# Side-chain swaps in a nanobody against a DUF7344 protein

A helical tryptophan stands out on the target's surface, in a site it shares with tyrosines, leucines and several charged side chains. The target is a DUF7344 domain-containing protein from unclassified Halobacteriales, and the binder is a nanobody. Every structure and outcome here is computed, and none is measured.

Target sequence: MVDSPGDSEPDEIANAVFRALSNTERRYVLYYLRARRAVDVDELATVVAGWLGARESDQGIVDPEDRKRVRIRLYHDHLPRLADEGFVRYDRERVEVELEPVPETLDTVLDLSLQHERDATVGYDPGPNAGR

Starting nanobody: EVQLQASGGGLVQAGGSLRLSCAASRSIDEFIEMGWYRQAPGKQRELVASIMLYGTITYPDSVKGRFAISRDNAENTVYLQMNSLKPEDTAVYYCNTRLFGRGQFWGQGTQVTVSS

Numbering runs sequentially along each chain and follows no antibody scheme. In the starting model, the binder's CDR1 forms salt bridges from D29 to target R36 and from E33 to target R118, while binder I32 lies against target W51, L114 and R118. In CDR2, binder Y54 rests on target Y31, R34 and L114. In CDR3, binder F100 sits among target Y28, Y31, W51, L114 and E117. Each step modifies the running best, initially this design, and is compared with it.

## Step 1: D29->E/Y54->R

D29->E/Y54->R scores below the starting design, which stays the running best. The swaps lengthen the acid paired with target R36 and put a positive charge where a ring lay against target R34. Charge repulsion may contribute, but the variant cannot be placed reliably, and neither swap is tested alone.

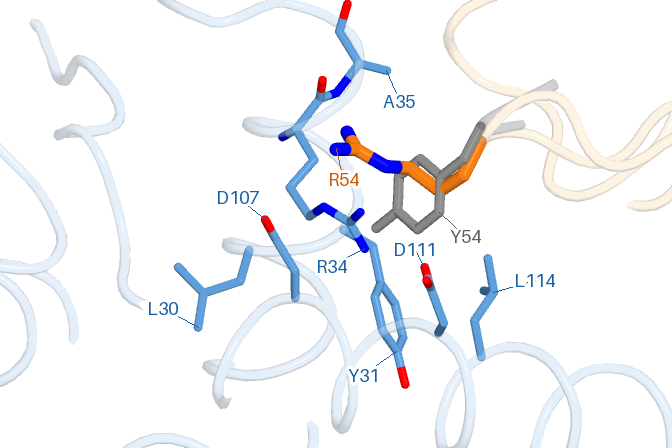
Y54->R is overlaid on the earlier pose, with the old side chain gray, the new one orange, and target residues including Y31, R34 and L114 blue. The close-ups each come from a single predicted structure, whose polar contacts are dashed; the discussion ignores those that don't recur across predictions.

## Step 2: E33->D/R98->V

E33->D/R98->V scores far above the running best, and both swaps are carried forward. The shorter CDR1 acid keeps its salt bridge to target R118. In CDR3, binder R98 held a like charge close to that arginine, whereas valine makes nonpolar contact with target R118, T121 and V122. Relief of repulsion is a plausible reason, although the swaps come together and the pose shifts, costing binder Y54 its hydrogen bond to the backbone of target Y31.

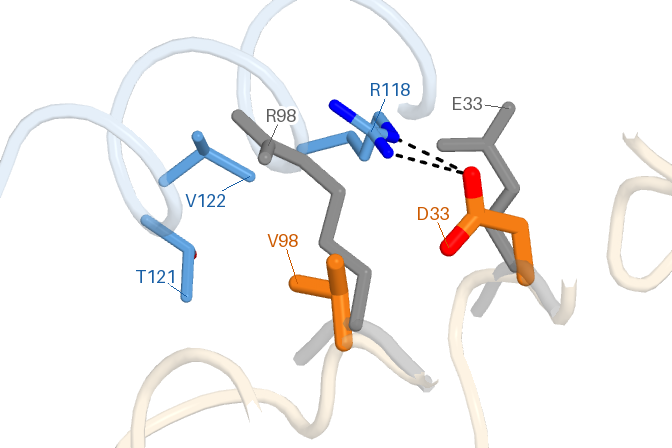
R98->V and E33->D appear with target R118, T121 and V122, the old binder overlaid on the new pose.

## Step 3: R102->T

R102->T scores below the running best. This CDR3 arginine lies along target G53 and E56, hydrogen-bonds to the backbone of target A54 and forms a salt bridge with E56. Threonine only grazes target A54 and T121, and the binder shifts. It probably lacks the reach and charge that this acidic loop favors.

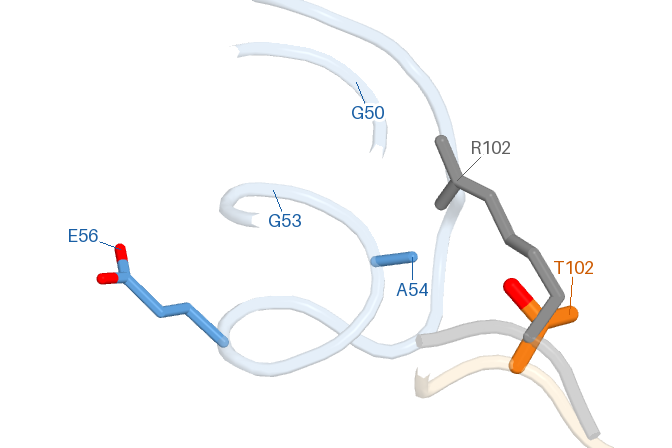
R102->T is shown beside target G53, A54 and E56.

## Step 4: E30->D/I32->F/L53->Y

With E30->D/I32->F/L53->Y, the design scores far below the running best. Beforehand, binder E30 makes a backbone hydrogen bond to target W51, binder I32 touches target L114 and R118, and binder L53 touches target Y31 and A35. The new rings may be too bulky for these spaces, but no dependable pose emerges to confirm it.

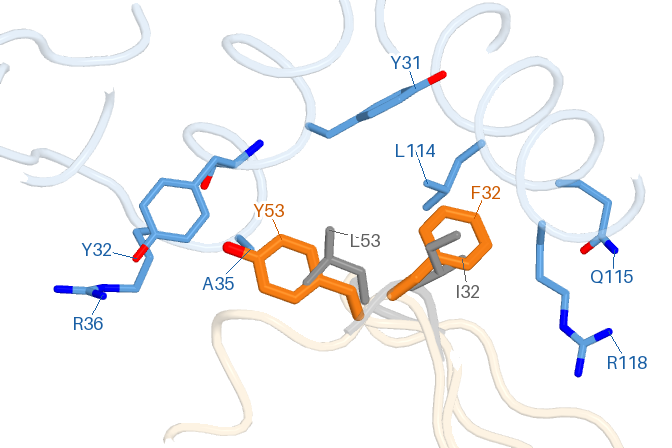
I32->F and L53->Y are overlaid on the earlier pose near target Y31, A35, L114 and R118.

## Step 5: L99->Y/F100->Y/G101->Y

L99->Y/F100->Y/G101->Y scores far below the running best and leaves the binder's placement uncertain. Binder L99 and G101 only brush target W51, but binder F100 is surrounded by largely aromatic and aliphatic target side chains. An added hydroxyl could be hard to bury there, and replacing glycine could restrict CDR3. These possibilities cannot be separated.

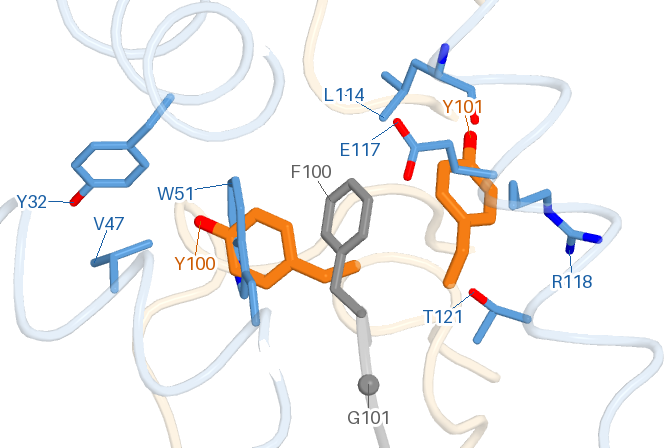
F100->Y and G101->Y are overlaid on the earlier pose near target W51, L114 and E117.

## Step 6: R102->V

R102->V scores below the running best. Valine rests against target A54 but gives up the hydrogen bond to its backbone and the salt bridge to target E56. Taken with the threonine result, this suggests that a short side chain, polar or not, cannot replace arginine here.

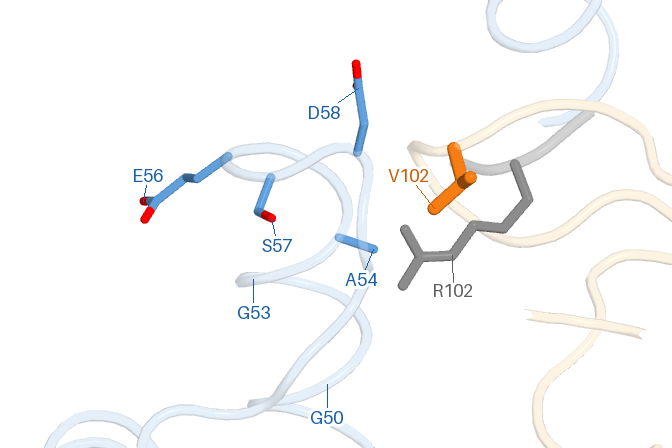
R102->V is shown with target G53, A54, E56 and D58.

## Step 7: R26->S/D29->E/L99->V

The combination R26->S/D29->E/L99->V scores far below the running best. It removes the charge that pairs binder R26 with target E56, lengthens the acid facing target R36 and trims a lightly engaged CDR3 leucine. Losing the arginine may matter, but without a trustworthy pose the cause stays open.

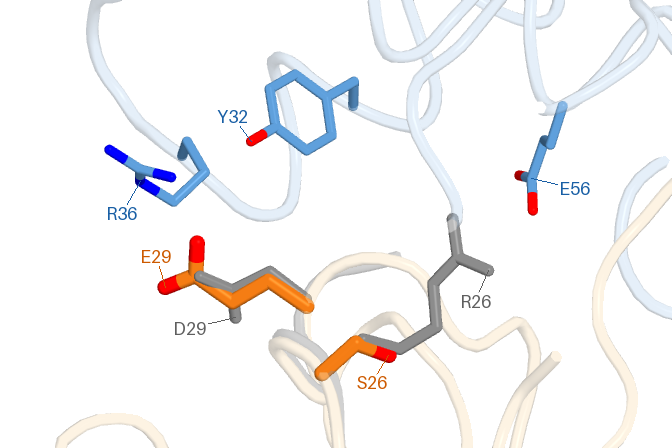
D29->E and R26->S are overlaid on the earlier pose with target Y32, R36 and E56.

## Step 8: D29->N/L53->P/Y54->S

D29->N/L53->P/Y54->S scores far below the running best, with no clear binding geometry. Asparagine neutralizes the partner of target R36. In CDR2, proline constrains the backbone where leucine met target Y31 and A35, and serine removes a ring that covered target Y31, R34, D111 and L114. Any of these could contribute.

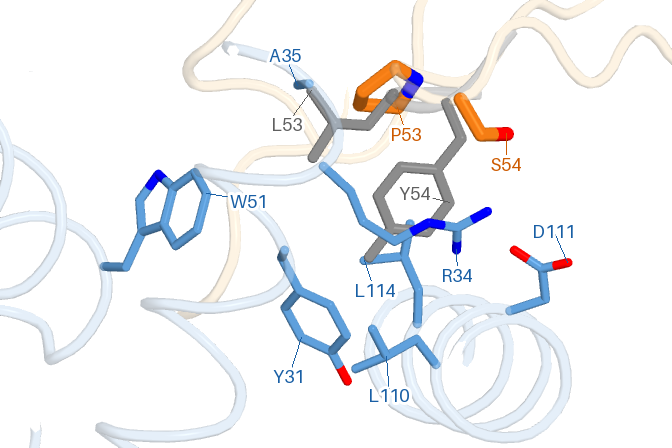
Y54->S and L53->P are overlaid on the earlier pose near target Y31, R34, A35 and L114.

## Step 9: D29->Q/E30->I/N96->W

D29->Q/E30->I/N96->W scores far above the running best and takes its place. Binder Q29 still touches target R36, without the salt bridge. Binder I30 keeps the backbone hydrogen bond to target W51 and adds contact with target V47, while binder W96, like the asparagine before it, only skims target R118.

Elsewhere, binder I32 gains contact with target W51, and binder G101 forms a backbone-to-backbone hydrogen bond with it. A closer, more nonpolar fit around the tryptophan may explain the gain, though no single swap can claim it.

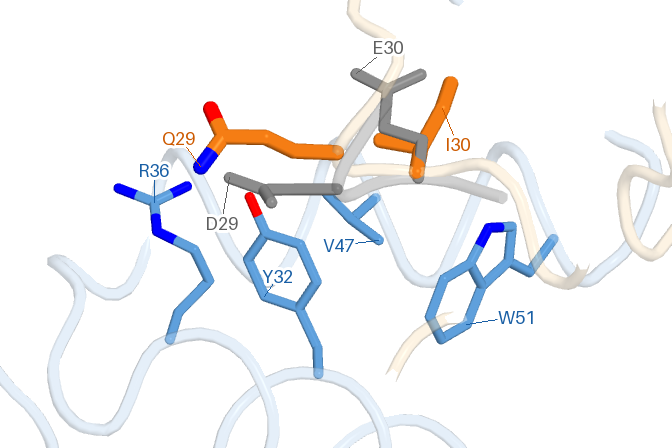
D29->Q and E30->I are shown with target Y32, R36, V47 and W51.

## Step 10: D33->E/F100->Y

D33->E/F100->Y scores far below the running best, and its pose is unresolved. One swap lengthens the acid paired with target R118. The other adds a hydroxyl to the ring lodged among target Y28, Y31 and W51. Glutamate at binder position 33 made that salt bridge in the starting design, so the tyrosine is the likelier cause.

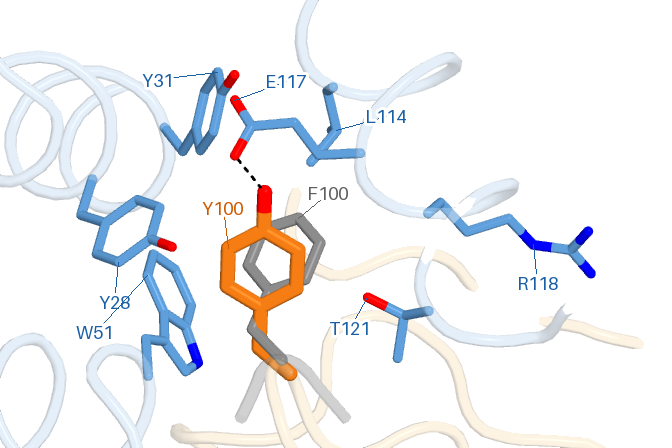
F100->Y is shown among target Y28, Y31, W51, L114 and E117.

## Step 11: I30->V/L99->W

With I30->V/L99->W, the design scores far below the running best. Valine keeps the backbone hydrogen bond to target W51 but no longer reaches target V47. The new tryptophan leans on target E56, while binder R102 loses its packing there and binder G101 loses its hydrogen bond to target W51. Both a looser CDR1 fit and a disturbed CDR3 may be responsible.

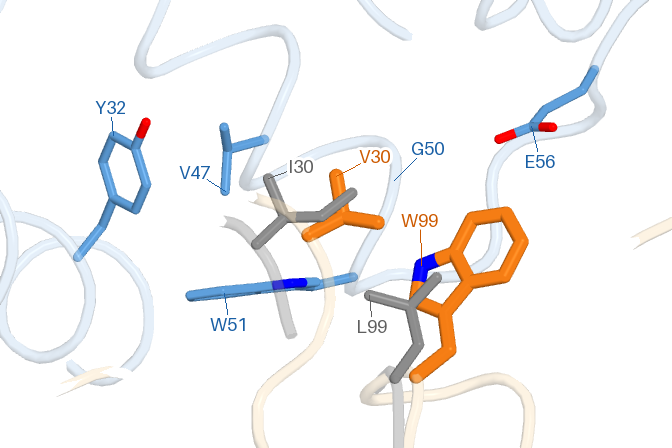
L99->W and I30->V appear with target V47, W51 and E56.

## Step 12: I30->M/D33->E/Y54->F

I30->M/D33->E/Y54->F scores about level with the running best and is not kept. Methionine preserves the contacts with target V47 and W51, and glutamate preserves the salt bridge to target R118. Phenylalanine stays on target Y31, R34 and L114, trading A35 for L110 and D111. Unless opposing effects cancel, these conservative swaps are tolerated, which points further toward F100->Y as the problem in step 10.

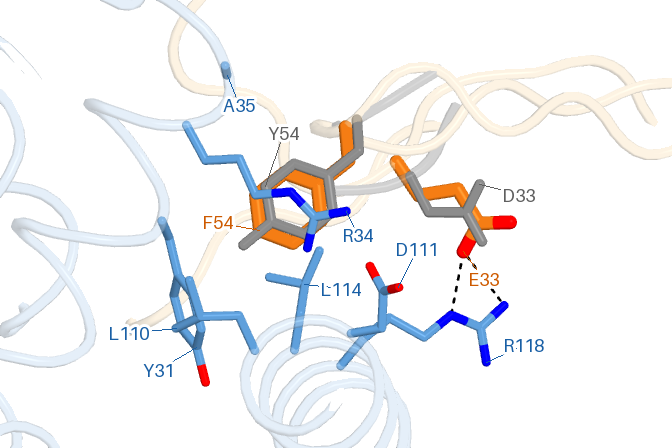
Y54->F and D33->E appear with target Y31, R34, L110, L114 and R118.

## Step 13: Y54->D/R102->Q

Y54->D/R102->Q scores far below the running best. Aspartate gives up the ring's broad contact and just brushes target A35, while glutamine loses the salt bridge to target E56. The pose shifts, taking binder I32 and M52 off target L114 and binder Q29 off target R36. Weakening CDR2 and CDR3 together seems to unsettle the wider interface.

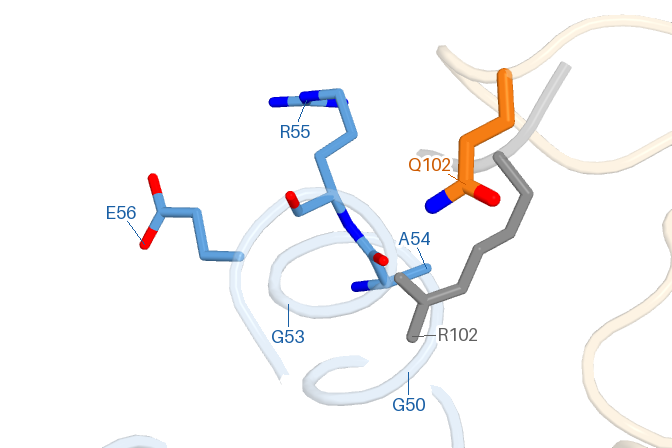
R102->Q is shown beside target G53, A54 and E56.

## Step 14: M52->N

M52->N scores above the running best and is carried forward. This CDR2 methionine lay against target L114 and R118, whereas asparagine hardly reaches L114. Nearby, however, binder Y54 now contacts target L110 and hydrogen-bonds to its backbone. The benefit may be indirect, with a smaller residue letting the tyrosine settle differently.

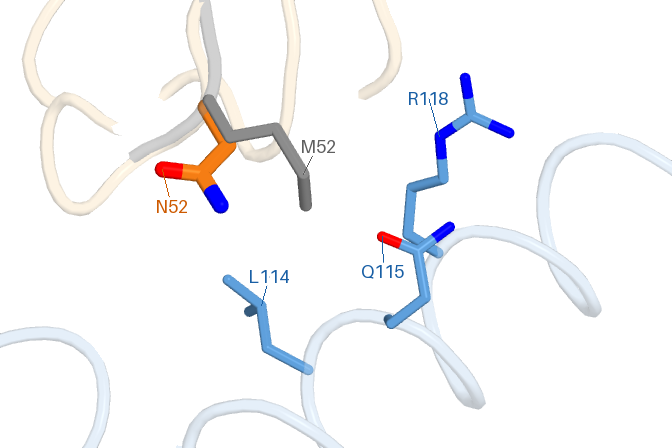
M52->N is shown with target L114, Q115 and R118.

## Step 15: Q29->E

Q29->E scores about the same as the running best, so glutamine stays. Simple contact with target R36 becomes a salt bridge. The attraction may be offset by the cost of drawing charged groups away from water.

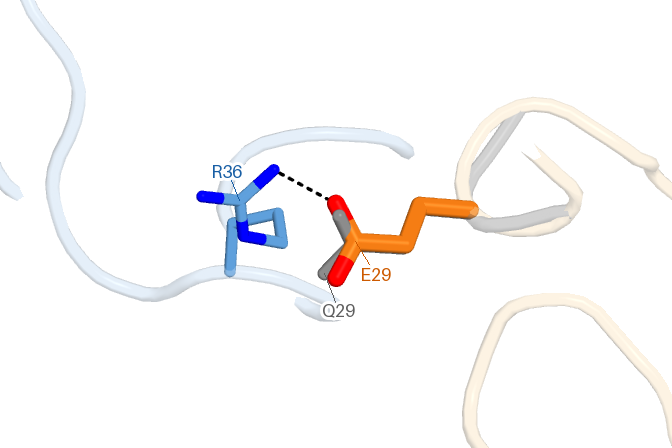
Q29->E is shown next to target R36.

## Step 16: Y54->S

On its own, Y54->S scores far below the running best. The tyrosine covered target Y31, R34, L110 and L114 and hydrogen-bonded to the L110 backbone, while serine makes only glancing contact with target A35. As the binder shifts, its R26 loses the salt bridge to target E56, its I30 leaves target V47 and its I32 leaves target L114. The ring appears to help position CDR1 as well as CDR2.

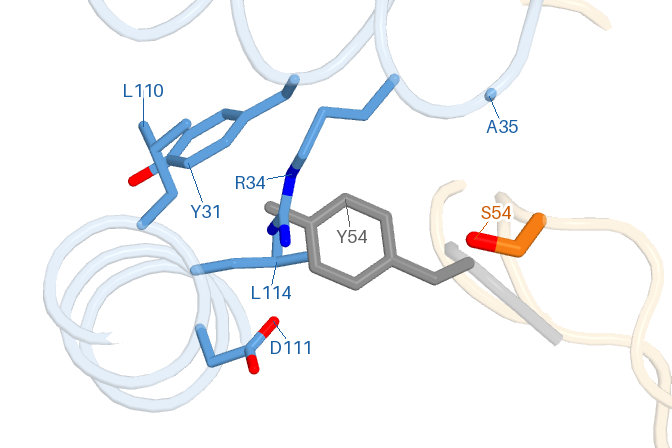
Y54->S is shown among target Y31, R34, A35, L110 and L114.

## Step 17: N52->W/Y54->Q

N52->W/Y54->Q scores below the running best. Tryptophan spreads over target L114, Q115 and R118, and glutamine hydrogen-bonds to target D111. However, the tyrosine's contacts are gone, and binder L53 loses touch with target L114. The new interactions apparently fall short of replacing the ring at binder position 54.

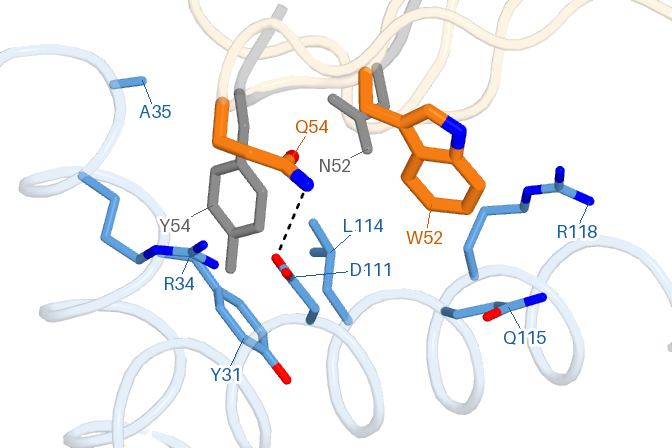
Y54->Q and N52->W appear with target Y31, D111, L114, Q115 and R118.

## Step 18: Q29->S

Q29->S scores on a par with the running best, which is unchanged. Glutamine rests on target R36, while serine only grazes target Y32 and R36. Together with step 15, this suggests that the contact contributes little.

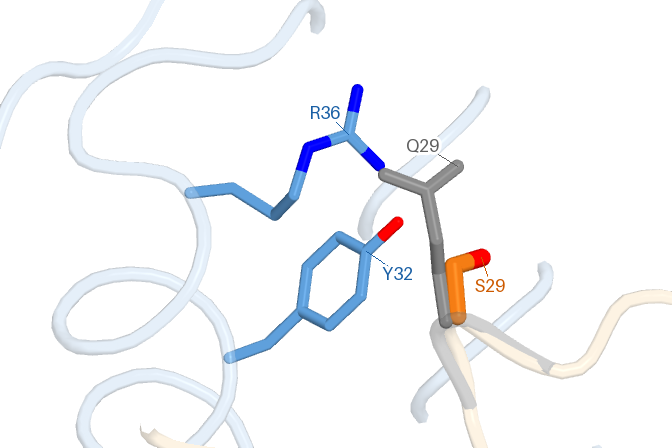
Q29->S is shown beside target Y32 and R36.

## The resulting design

The best design overall is the one from step 14, carrying D29->Q/E30->I/E33->D/M52->N/N96->W/R98->V. It scores far above the start, and its interface is predicted with confidence.

Final nanobody: EVQLQASGGGLVQAGGSLRLSCAASRSIQIFIDMGWYRQAPGKQRELVASINLYGTITYPDSVKGRFAISRDNAENTVYLQMNSLKPEDTAVYYCWTVLFGRGQFWGQGTQVTVSS

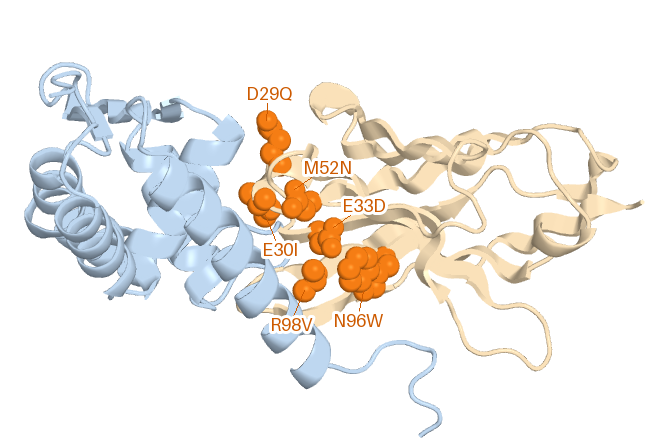
The whole final complex shows the target in pale blue, the binder in pale orange and the side chains that differ from the start as orange spheres.

## What this target wants from a binder

The predictions favor aromatic and aliphatic side chains over target Y31, W51 and L114. Binder position 54 does best with a ring, either tyrosine or apparently phenylalanine. Position 100 favors phenylalanine, although tyrosine is tried there only alongside other swaps. Binder position 30 suits a nonpolar side chain long enough to reach target V47, such as isoleucine or methionine, while binder I32, L53 and the G101 backbone complete the fit around target W51.

Around this core, the models favor complementary charge: binder R102, and possibly R26, toward target E56, and an acid at binder position 33 toward target R118, with neutral valine at binder position 98. Asparagine is preferred to methionine at binder position 52, whereas position 29 accepts glutamine, glutamate or serine about equally.

The predictions argue against small or polar nonaromatic replacements for binder Y54 and short replacements for R102. Less certainly, they also disfavor a positive charge beside target R118 and extra bulk at binder positions 32, 53 and 99 to 101.